Nanobody design against a DUF3562 domain-containing protein

Target, from Nocardioides iriomotensis: MTLASQVAPDEETRVADVRARLRERFPDLDEDLITRAVDEAHRALDGASVRDFVPILVEKRARDVLLEHSRQ

Starting nanobody: QVQLVESGGGLVQAGGSLRLSCAASGNTYNILMVGWYRQTPGSQRELVATILVNRDGSAGNTNYVDSVKGRFTISGDNAKNTVYLQMSSLKPEDTAVYYCNLDRADYRRLSIYDYWGQGTQVTVSS

The two are predicted to dock like this:
């Protein structure tokens, strides 16, 4: 296993950080739901040509899904 | 600064169709993604569909939530700076205000500018 990069975090590391932040923000929601929302949002962005923004868009999309579950 | 204007909503019977439009004006450079959301009173906005925008401005991949797959289609016309949502086989549970959302890249901060329209009402009667 390779240690974390010495430069800016890669896409997978940034998405893992998104999962961690959303777990903290939605403590009442099932961890599997949070993981699935993040993974589905990430897969929806496989076709994005500008990858630098993918983790930001993942967090936005997954948060929007999770808000629906927490209030409905 | 981007302004988004939704149109095409209305009253329709179950099983019917509507086509929503989202026209973008202003600073429409560096668009990453456009999405449709919907909202009923007392609830959070729900994601419906997204369309990615390639670096050259052309339409890229689309994605849908499960509840609308096979019934709704998102598409773009970059000559008109407009995104559409074609809704077919409408159900009463599709009744909502539909909002367009547009994400533009901020390359300086590695962040996004995010813009919302005012919404258009869709009402599906049984």
């Amino acid at each position: 296993m390779t240690l974390a990069s010495q430069v800016a975090p890669d896409e997978e590391t940034r998405v893992a950080d998104v999962r961690a932040r959303l777990r903290e923000r939605f403590p009442d929601l099932d961890e599997d739901l949070i993981t699935r929302a993040v993974d589905e949002a990430h897969r929806a962005l496989d076709g994005a040509s500008v990858r630098d923004f993918v983790p930001i868009l993942v967090e936005k999309r997954a948060r929007d899904v999770l808000l629906e579950h927490s209030r409905q | 600064q981007v302004q988004l204007v939704e149109s095409g909503g209305g009253l329709v019977q179950a099983g019917g169709s509507l086509r929503l439009s989202c026209a973008a004006s202003g600073n429409t450079y560096n668009i990453l993604m456009v999405g449709w959301y919907r909202q009923t009173p007392g609830s959070q906005r729900e994601l419906v569909a997204t369309i990615l925008v390639n670096r050259d401005g052309s339409a890229g991949n689309t994605n849908y939530v499960d509840s609308v797959k096979g019934r709704f289609t998102i598409s773009g016309d970059n000559a008109k700076n407009t995104v559409y949502l074609q809704m077919s086989s409408l159900k009463p549970e599709d009744t909502a205000v539909y909002y367009c959302n547009l994400d533009r890249a901020d390359y300086r901060r590695l962040s996004i500018y995010d813009y919302w329209g005012q919404g258009t009402q869709v009402t599906v009667s049984s």

The site on this DUF3562 domain-containing protein is mostly helical. Target Phe53, Ile56 and Leu57 form a hydrophobic patch, followed by the charged Lys60, Arg61, Asp64 and Glu68 and bordered by a loop containing Gly47 to Val50. The nanobody's CDR1 and CDR3 loops cover the patch, CDR2 meets the target loop, and the framework reaches the charged end. Numbering is sequential along each chain and follows no antibody scheme. Nothing here is measured in a lab: structures are computed, and each outcome is a prediction model's judgment of the interface.

Each trial is compared with the reference, the best design so far, which at first is the starting nanobody.

Trial 1 changes Met33 to Glu in CDR1, where the methionine only grazes target Leu45 and Leu57. The variant ranks about level and is not kept. Glu33 forms a salt bridge with target Arg61, but framework contacts with target Asp64 and Glu68 disappear, which may cancel the gain.

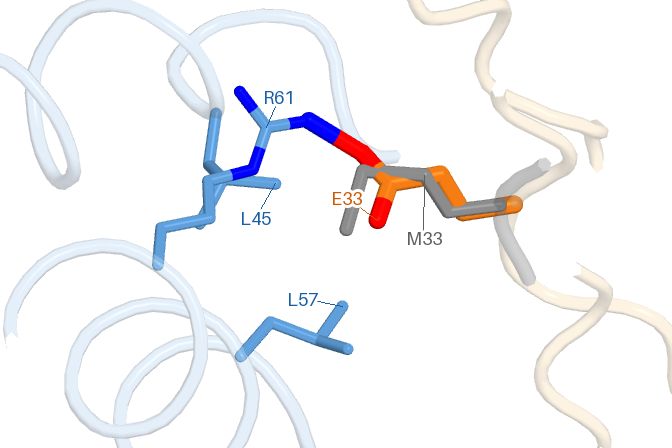
Met33 to Glu, with the old side chain in gray, the new one in orange, and target Leu45, Leu57 and Arg61 in blue. Only one of the repeated predictions is pictured each time, with dashes for its possible hydrogen bonds; only those that persist from model to model count as bonds in the text.

Trial 2 changes Leu32 to Val, at a CDR1 position that rests on target Phe53 and Leu57. Predicted affinity is lower. The model cannot place this variant reliably, so its contacts are unknown, but valine may be too short to reach the hydrophobic patch.

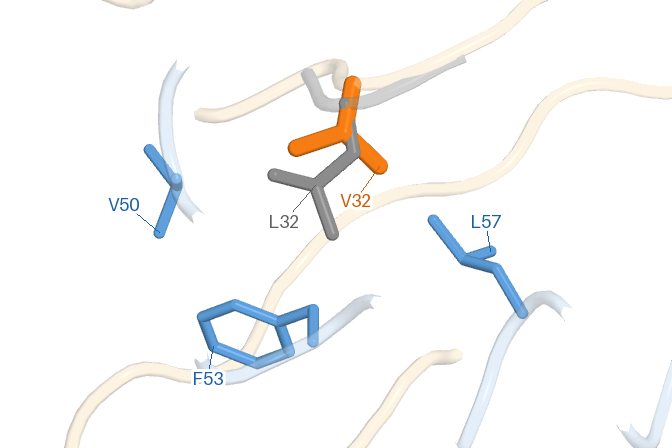
Leu32 to Val, beside target Val50, Phe53 and Leu57.

Trial 3 changes Leu52 to Met in CDR2. The leucine lies against target Leu45, Gly47 and Ala48. The substitution is predicted to be harmful, and no dependable pose emerges. A branched leucine may fit this surface better than a longer, more flexible methionine.

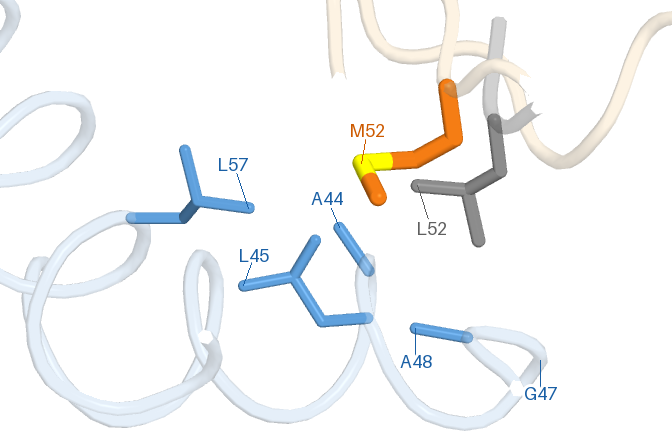
Leu52 to Met, with target residues including Leu45, Gly47 and Ala48.

Trial 4 changes Asp106 to Asn in CDR3, where the aspartate has only marginal contact with target Phe53. The variant ranks higher and becomes the reference. Asn106 is just as peripheral, so contacts do not explain the gain. Removing the charge while keeping the shape may favor the loop's bound conformation.

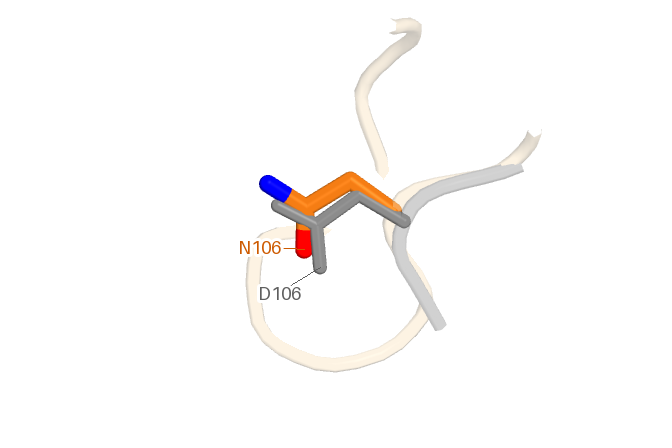
Asp106 to Asn, with no target residue near enough to draw.

Trial 5 changes Ser111 to Ile in CDR3. The serine brushes target Phe53 and Ile56. Predicted affinity is far lower, and the model finds no convincing placement. Although the nearby surface is hydrophobic, there may be too little room for a beta-branched side chain, which carries its bulk next to the backbone.

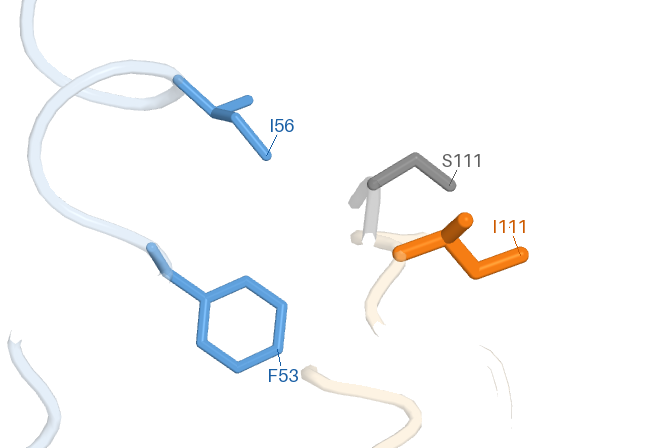
Ser111 to Ile, near target Phe53 and Ile56.

Trial 6 combines Tyr107 to Trp with Asp114 to Glu, both in CDR3. The tyrosine lies on target Val50 and Phe53, and the aspartate forms a salt bridge with target Lys60. The pair is predicted to be helpful, and both are carried forward. Trp107 keeps the tyrosine's contacts and adds target Asp52, while Glu114 retains the salt bridge. A broader ring or a longer reach to the lysine could be responsible, and this trial cannot separate them.

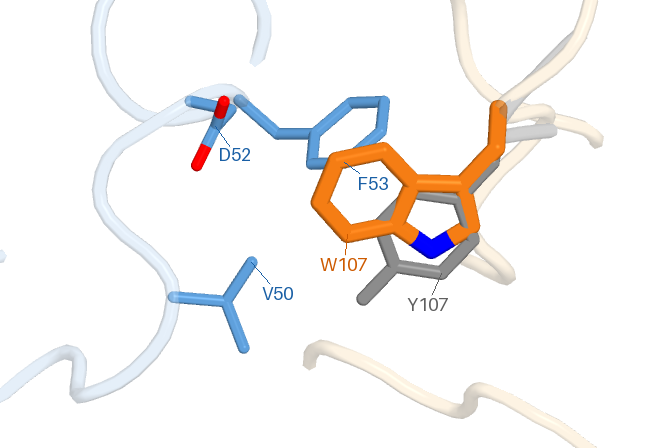
Tyr107 to Trp, with target Val50, Asp52 and Phe53.

Trial 7 changes Arg55 to Tyr in CDR2. The arginine has a backbone hydrogen bond with target Ser49 and leans on target Val50. This variant ranks lower. Both contacts survive, and binder Asn63 even gains a hydrogen bond to the backbone of target Ala44, so the contacts leave the decline unexplained.

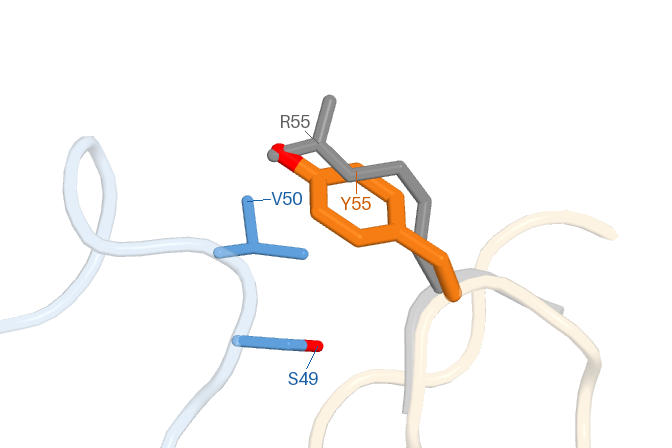
Arg55 to Tyr, beside target Ser49 and Val50.

Trial 8 changes Met33 to Trp, replacing the CDR1 residue that sits loosely by target Leu45 and Leu57. The variant ranks far lower. Trp33 presses against target Leu57 and Lys60, while binder Ile112 loses its contact with that leucine. The large ring probably crowds a surface that CDR3 already uses.

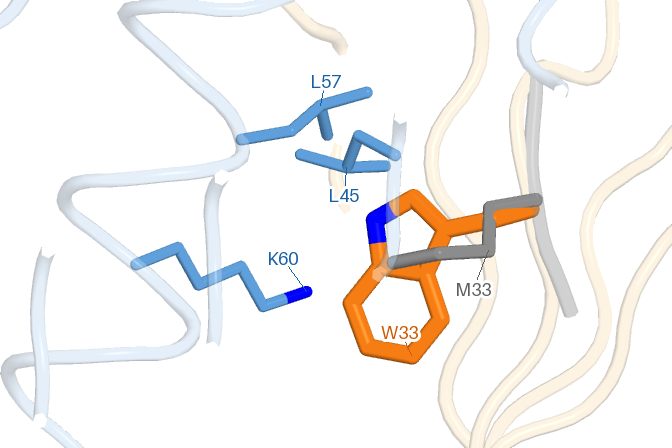
Met33 to Trp, with target Leu45, Leu57 and Lys60.

Trial 9 changes Asn101 to Val in CDR3, where the asparagine is hydrogen bonded to target Lys60. Predicted affinity is lower. Valine makes only faint contact with the lysine and has no side-chain oxygen to accept a hydrogen bond, which likely accounts for the loss.

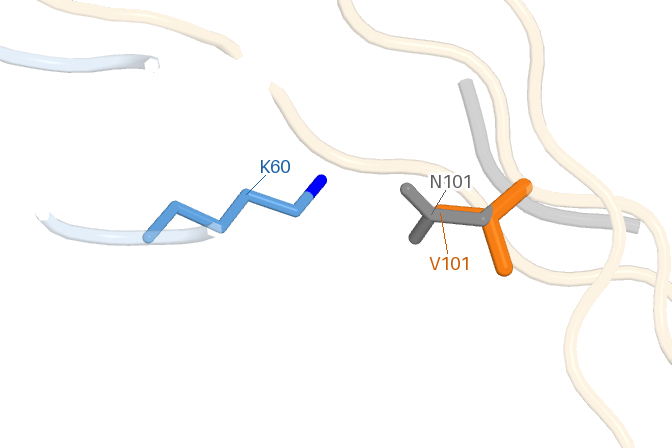
Asn101 to Val, next to target Lys60.

Trial 10 changes Met33 to Gln, again starting from light contact with target Leu45 and Leu57. The variant ranks higher and is the new reference. Gln33 settles against target Leu57. Glutamine is close to methionine in size and has a neutral, polar tip, so it may suit this boundary between hydrophobic and charged surfaces without tryptophan's bulk or glutamate's charge.

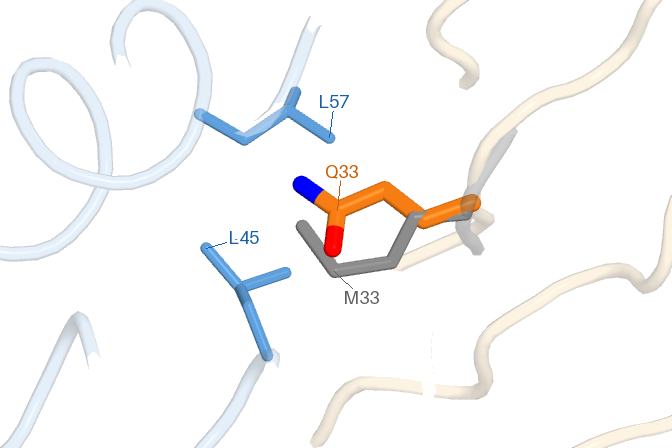
Met33 to Gln, near target Leu45 and Leu57.

Trial 11 changes Trp107 back to Tyr. The tryptophan covers target Val50, Asp52 and Phe53. The reversal is predicted to be harmless, and the reference keeps Trp107. Tyrosine gives up target Asp52, which binder Leu110 picks up, and binder Leu52 loses target Leu45. Either ring appears adequate. This hints that Glu114 mattered in trial 6, though it is not tested alone.

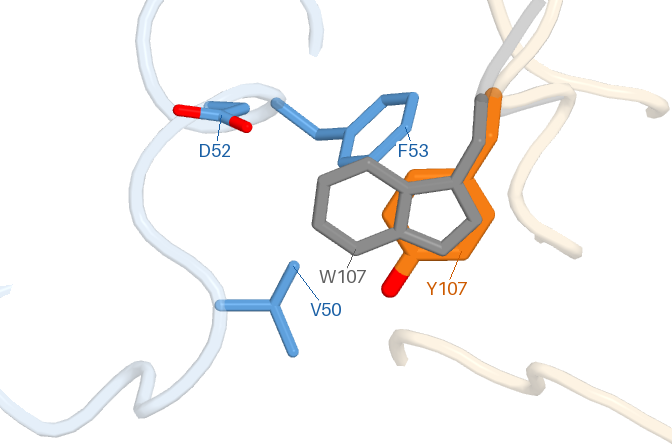
Trp107 to Tyr, with target Val50, Asp52 and Phe53.

Trial 12 pairs Ser111 to Thr with Ile112 to Val in CDR3. The serine skims target Phe53 and Ile56, and the isoleucine sits on target Ile56 and Leu57. Together they rank lower. Thr111 remains peripheral, Val112 keeps the isoleucine's contacts and adds target Phe53, and binder Tyr37 loses its packing against target Asp64. Branching at 111 would fit trial 5 as a cause, but the shorter residue at 112 may also contribute.

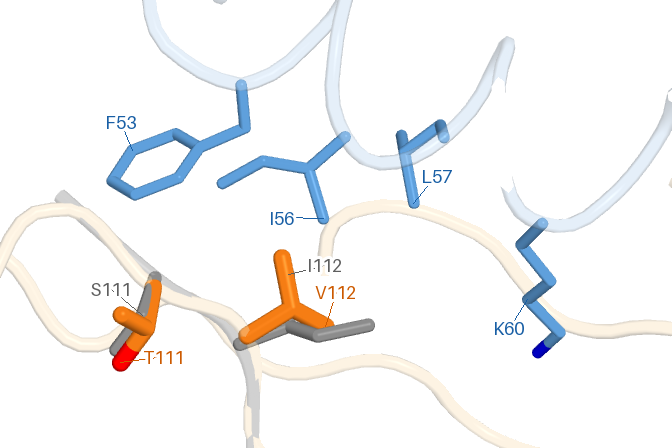
Ser111 to Thr and Ile112 to Val, with target Phe53, Ile56, Leu57 and Lys60.

Trial 13 changes Asn106 to Gly, at the CDR3 position that hardly reaches target Phe53. The substitution is predicted to be very harmful, leaving no trustworthy pose. With so little direct contact to lose, a plausible cause is that glycine's flexibility unsettles the loop that presents binder Ala105 and Trp107.

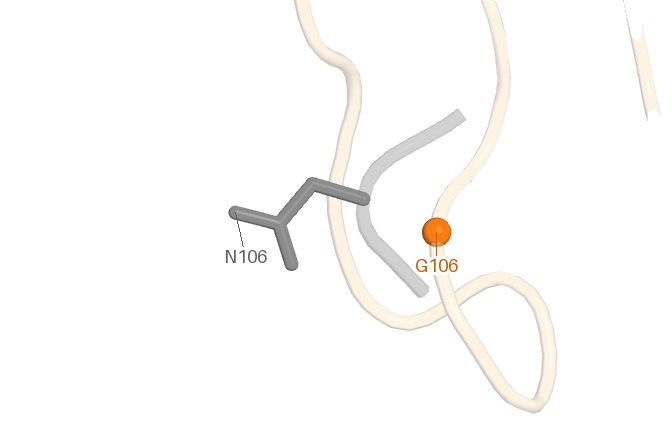
Asn106 to Gly, with no target residue close enough to show.

Trial 14 changes Arg104 to Gln in CDR3, where the arginine has no consistent target partner. Predicted affinity is essentially unchanged, and Arg104 stays. Glutamine finds no partner either, which probably explains the tolerance. Elsewhere, binder Asn63 gains a hydrogen bond to target Arg61, and binder Leu52 loses target Leu45.

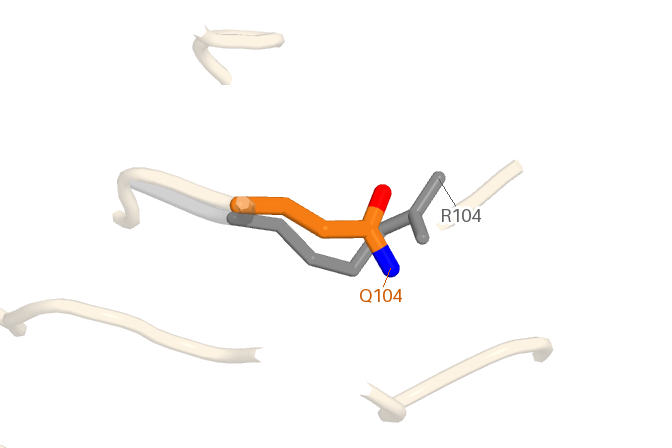
Arg104 to Gln, with no target residue within drawing range.

Trial 15 combines Trp107 to Tyr with Leu110 to Asp in CDR3. Both old residues lie against target Phe53, and the tryptophan also meets target Val50 and Asp52. The variant ranks about the same and is not adopted. Tyr107 holds only target Phe53, while Asp110 grazes that ring and target Ile56. Binder Tyr37, Glu46 and Leu52 lose some packing, but binder Asn63 gains a hydrogen bond to target Arg61, which may compensate. Leucine at 110 seems dispensable in this setting.

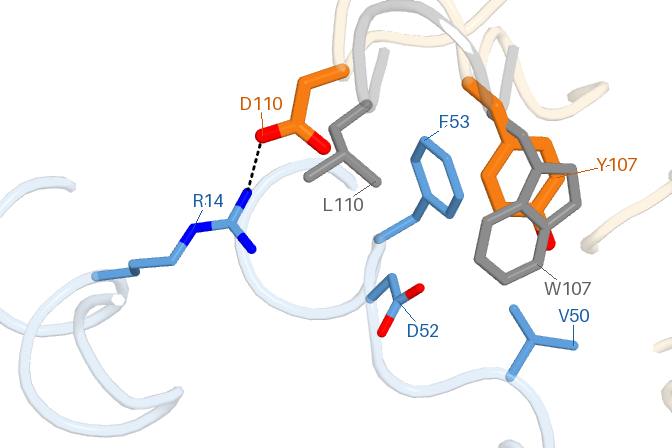
Trp107 to Tyr and Leu110 to Asp, with target Arg14, Val50, Asp52 and Phe53.

Trial 16 changes Leu52 to Asn in CDR2 and Ile112 to Arg in CDR3. The leucine contacts target Leu45, Gly47 and Ala48, and the isoleucine contacts target Ile56 and Leu57. Predicted affinity is far lower, and the complex cannot be modelled with confidence. Both substitutions replace hydrophobic contacts with polar groups, and the arginine could also repel target Lys60, so either or both may be responsible.

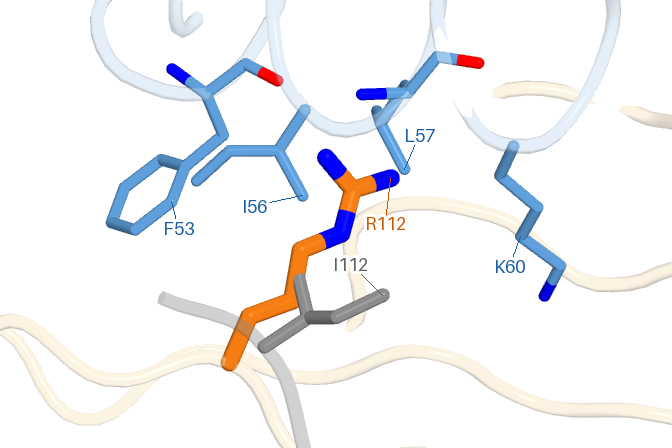
Ile112 to Arg, laid onto the earlier design's pose, with target Phe53, Ile56, Leu57 and Lys60.

Trial 17 changes Thr50 to Lys in CDR2. In the reference, the threonine is hydrogen bonded to target Arg61. The variant ranks much lower. Lys50 makes no lasting target contact, and binder Tyr37 and Glu46 lose their hold on target Asp64 and Glu68. A long, positive side chain facing the arginine may push this side of the interface apart.

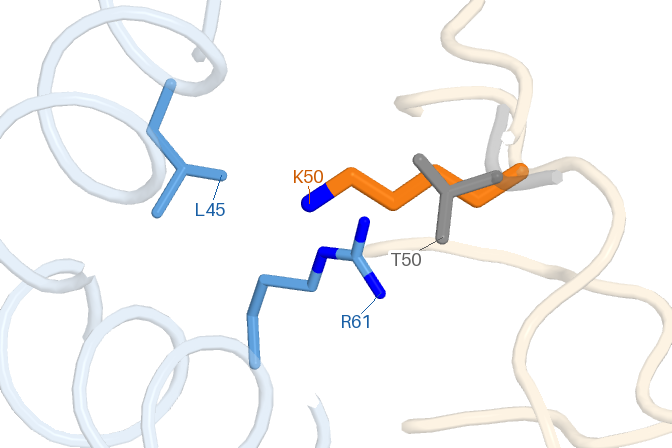
Thr50 to Lys, near target Leu45 and Arg61.

Trial 18 pairs Leu110 to Asp with Ser111 to Thr in CDR3. The leucine rests on target Phe53, and the serine lightly meets target Phe53 and Ile56. The combination is predicted to be harmful. Both new residues only brush those same target side chains. Since Asp110 is tolerated in trial 15 and Thr111 also appears in the lower-ranking trial 12, suspicion falls on the threonine, although no variant isolates it.

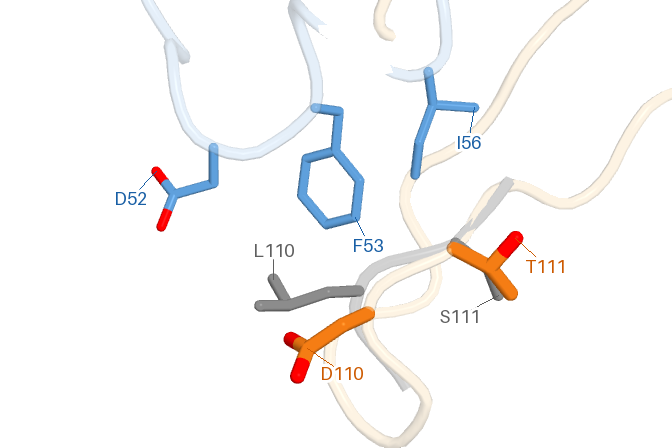
Leu110 to Asp and Ser111 to Thr, with target Asp52, Phe53 and Ile56.

Trial 19 changes Arg55 to Thr in CDR2 and Ser111 to Arg in CDR3. Arg55 engages target Ser49 and Val50, while Ser111 lies at the edge of target Phe53 and Ile56. The variant ranks far lower and has no reliable pose. A large, charged residue at 111 may not fit beside the hydrophobic patch, but the change at 55 could share the cost.

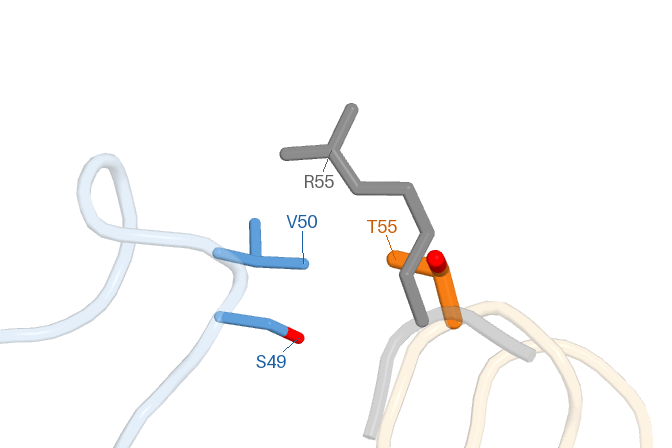
Arg55 to Thr, beside target Ser49 and Val50.

The best design overall comes from trial 10 and carries Met33 to Gln, Asp106 to Asn, Tyr107 to Trp and Asp114 to Glu. It ranks far higher than the starting nanobody, and its interface is predicted with moderate confidence.

Final nanobody: QVQLVESGGGLVQAGGSLRLSCAASGNTYNILQVGWYRQTPGSQRELVATILVNRDGSAGNTNYVDSVKGRFTISGDNAKNTVYLQMSSLKPEDTAVYYCNLDRANWRRLSIYEYWGQGTQVTVSS

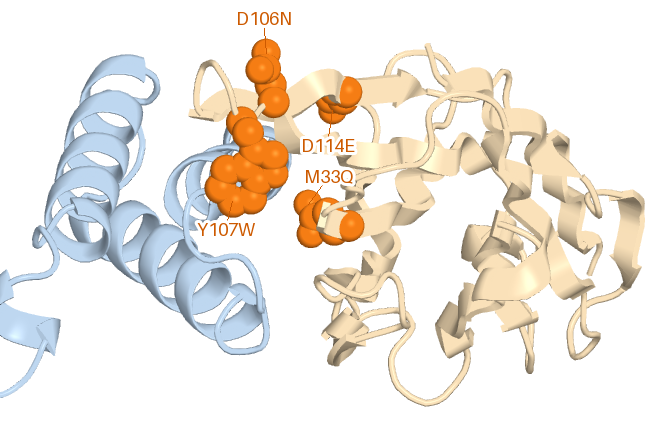
The whole final complex, with the target in pale blue, the binder in pale orange and the side chains that differ from the start as orange spheres.

The predictions favor a binder that covers target Val50, Phe53, Ile56 and Leu57 with well-fitted hydrophobic side chains: Leu32, Ala105, Ile112 and either Trp or Tyr at 107. Beside this patch they favor polar partners for the target's charges. Binder Asn101, Asp103 and Glu114 surround target Lys60, binder Thr50 bonds to target Arg61, and binder Tyr37 bonds to target Asp64. At the target loop, binder Leu52 and Arg55 are preferred to the alternatives tried. Positions with modest contact matter too, and the favored choices are a neutral, medium-sized glutamine at 33, asparagine at 106 and a small serine at 111. Binder positions 104 and 110 appear more forgiving.

The predictions argue against shortening binder Leu32, placing a large ring at 33, putting lysine at 50 opposite target Arg61, removing the hydrogen bond at 101 or introducing glycine at 106. Every variant that enlarges Ser111 also ranks lower, though only isoleucine is tested alone.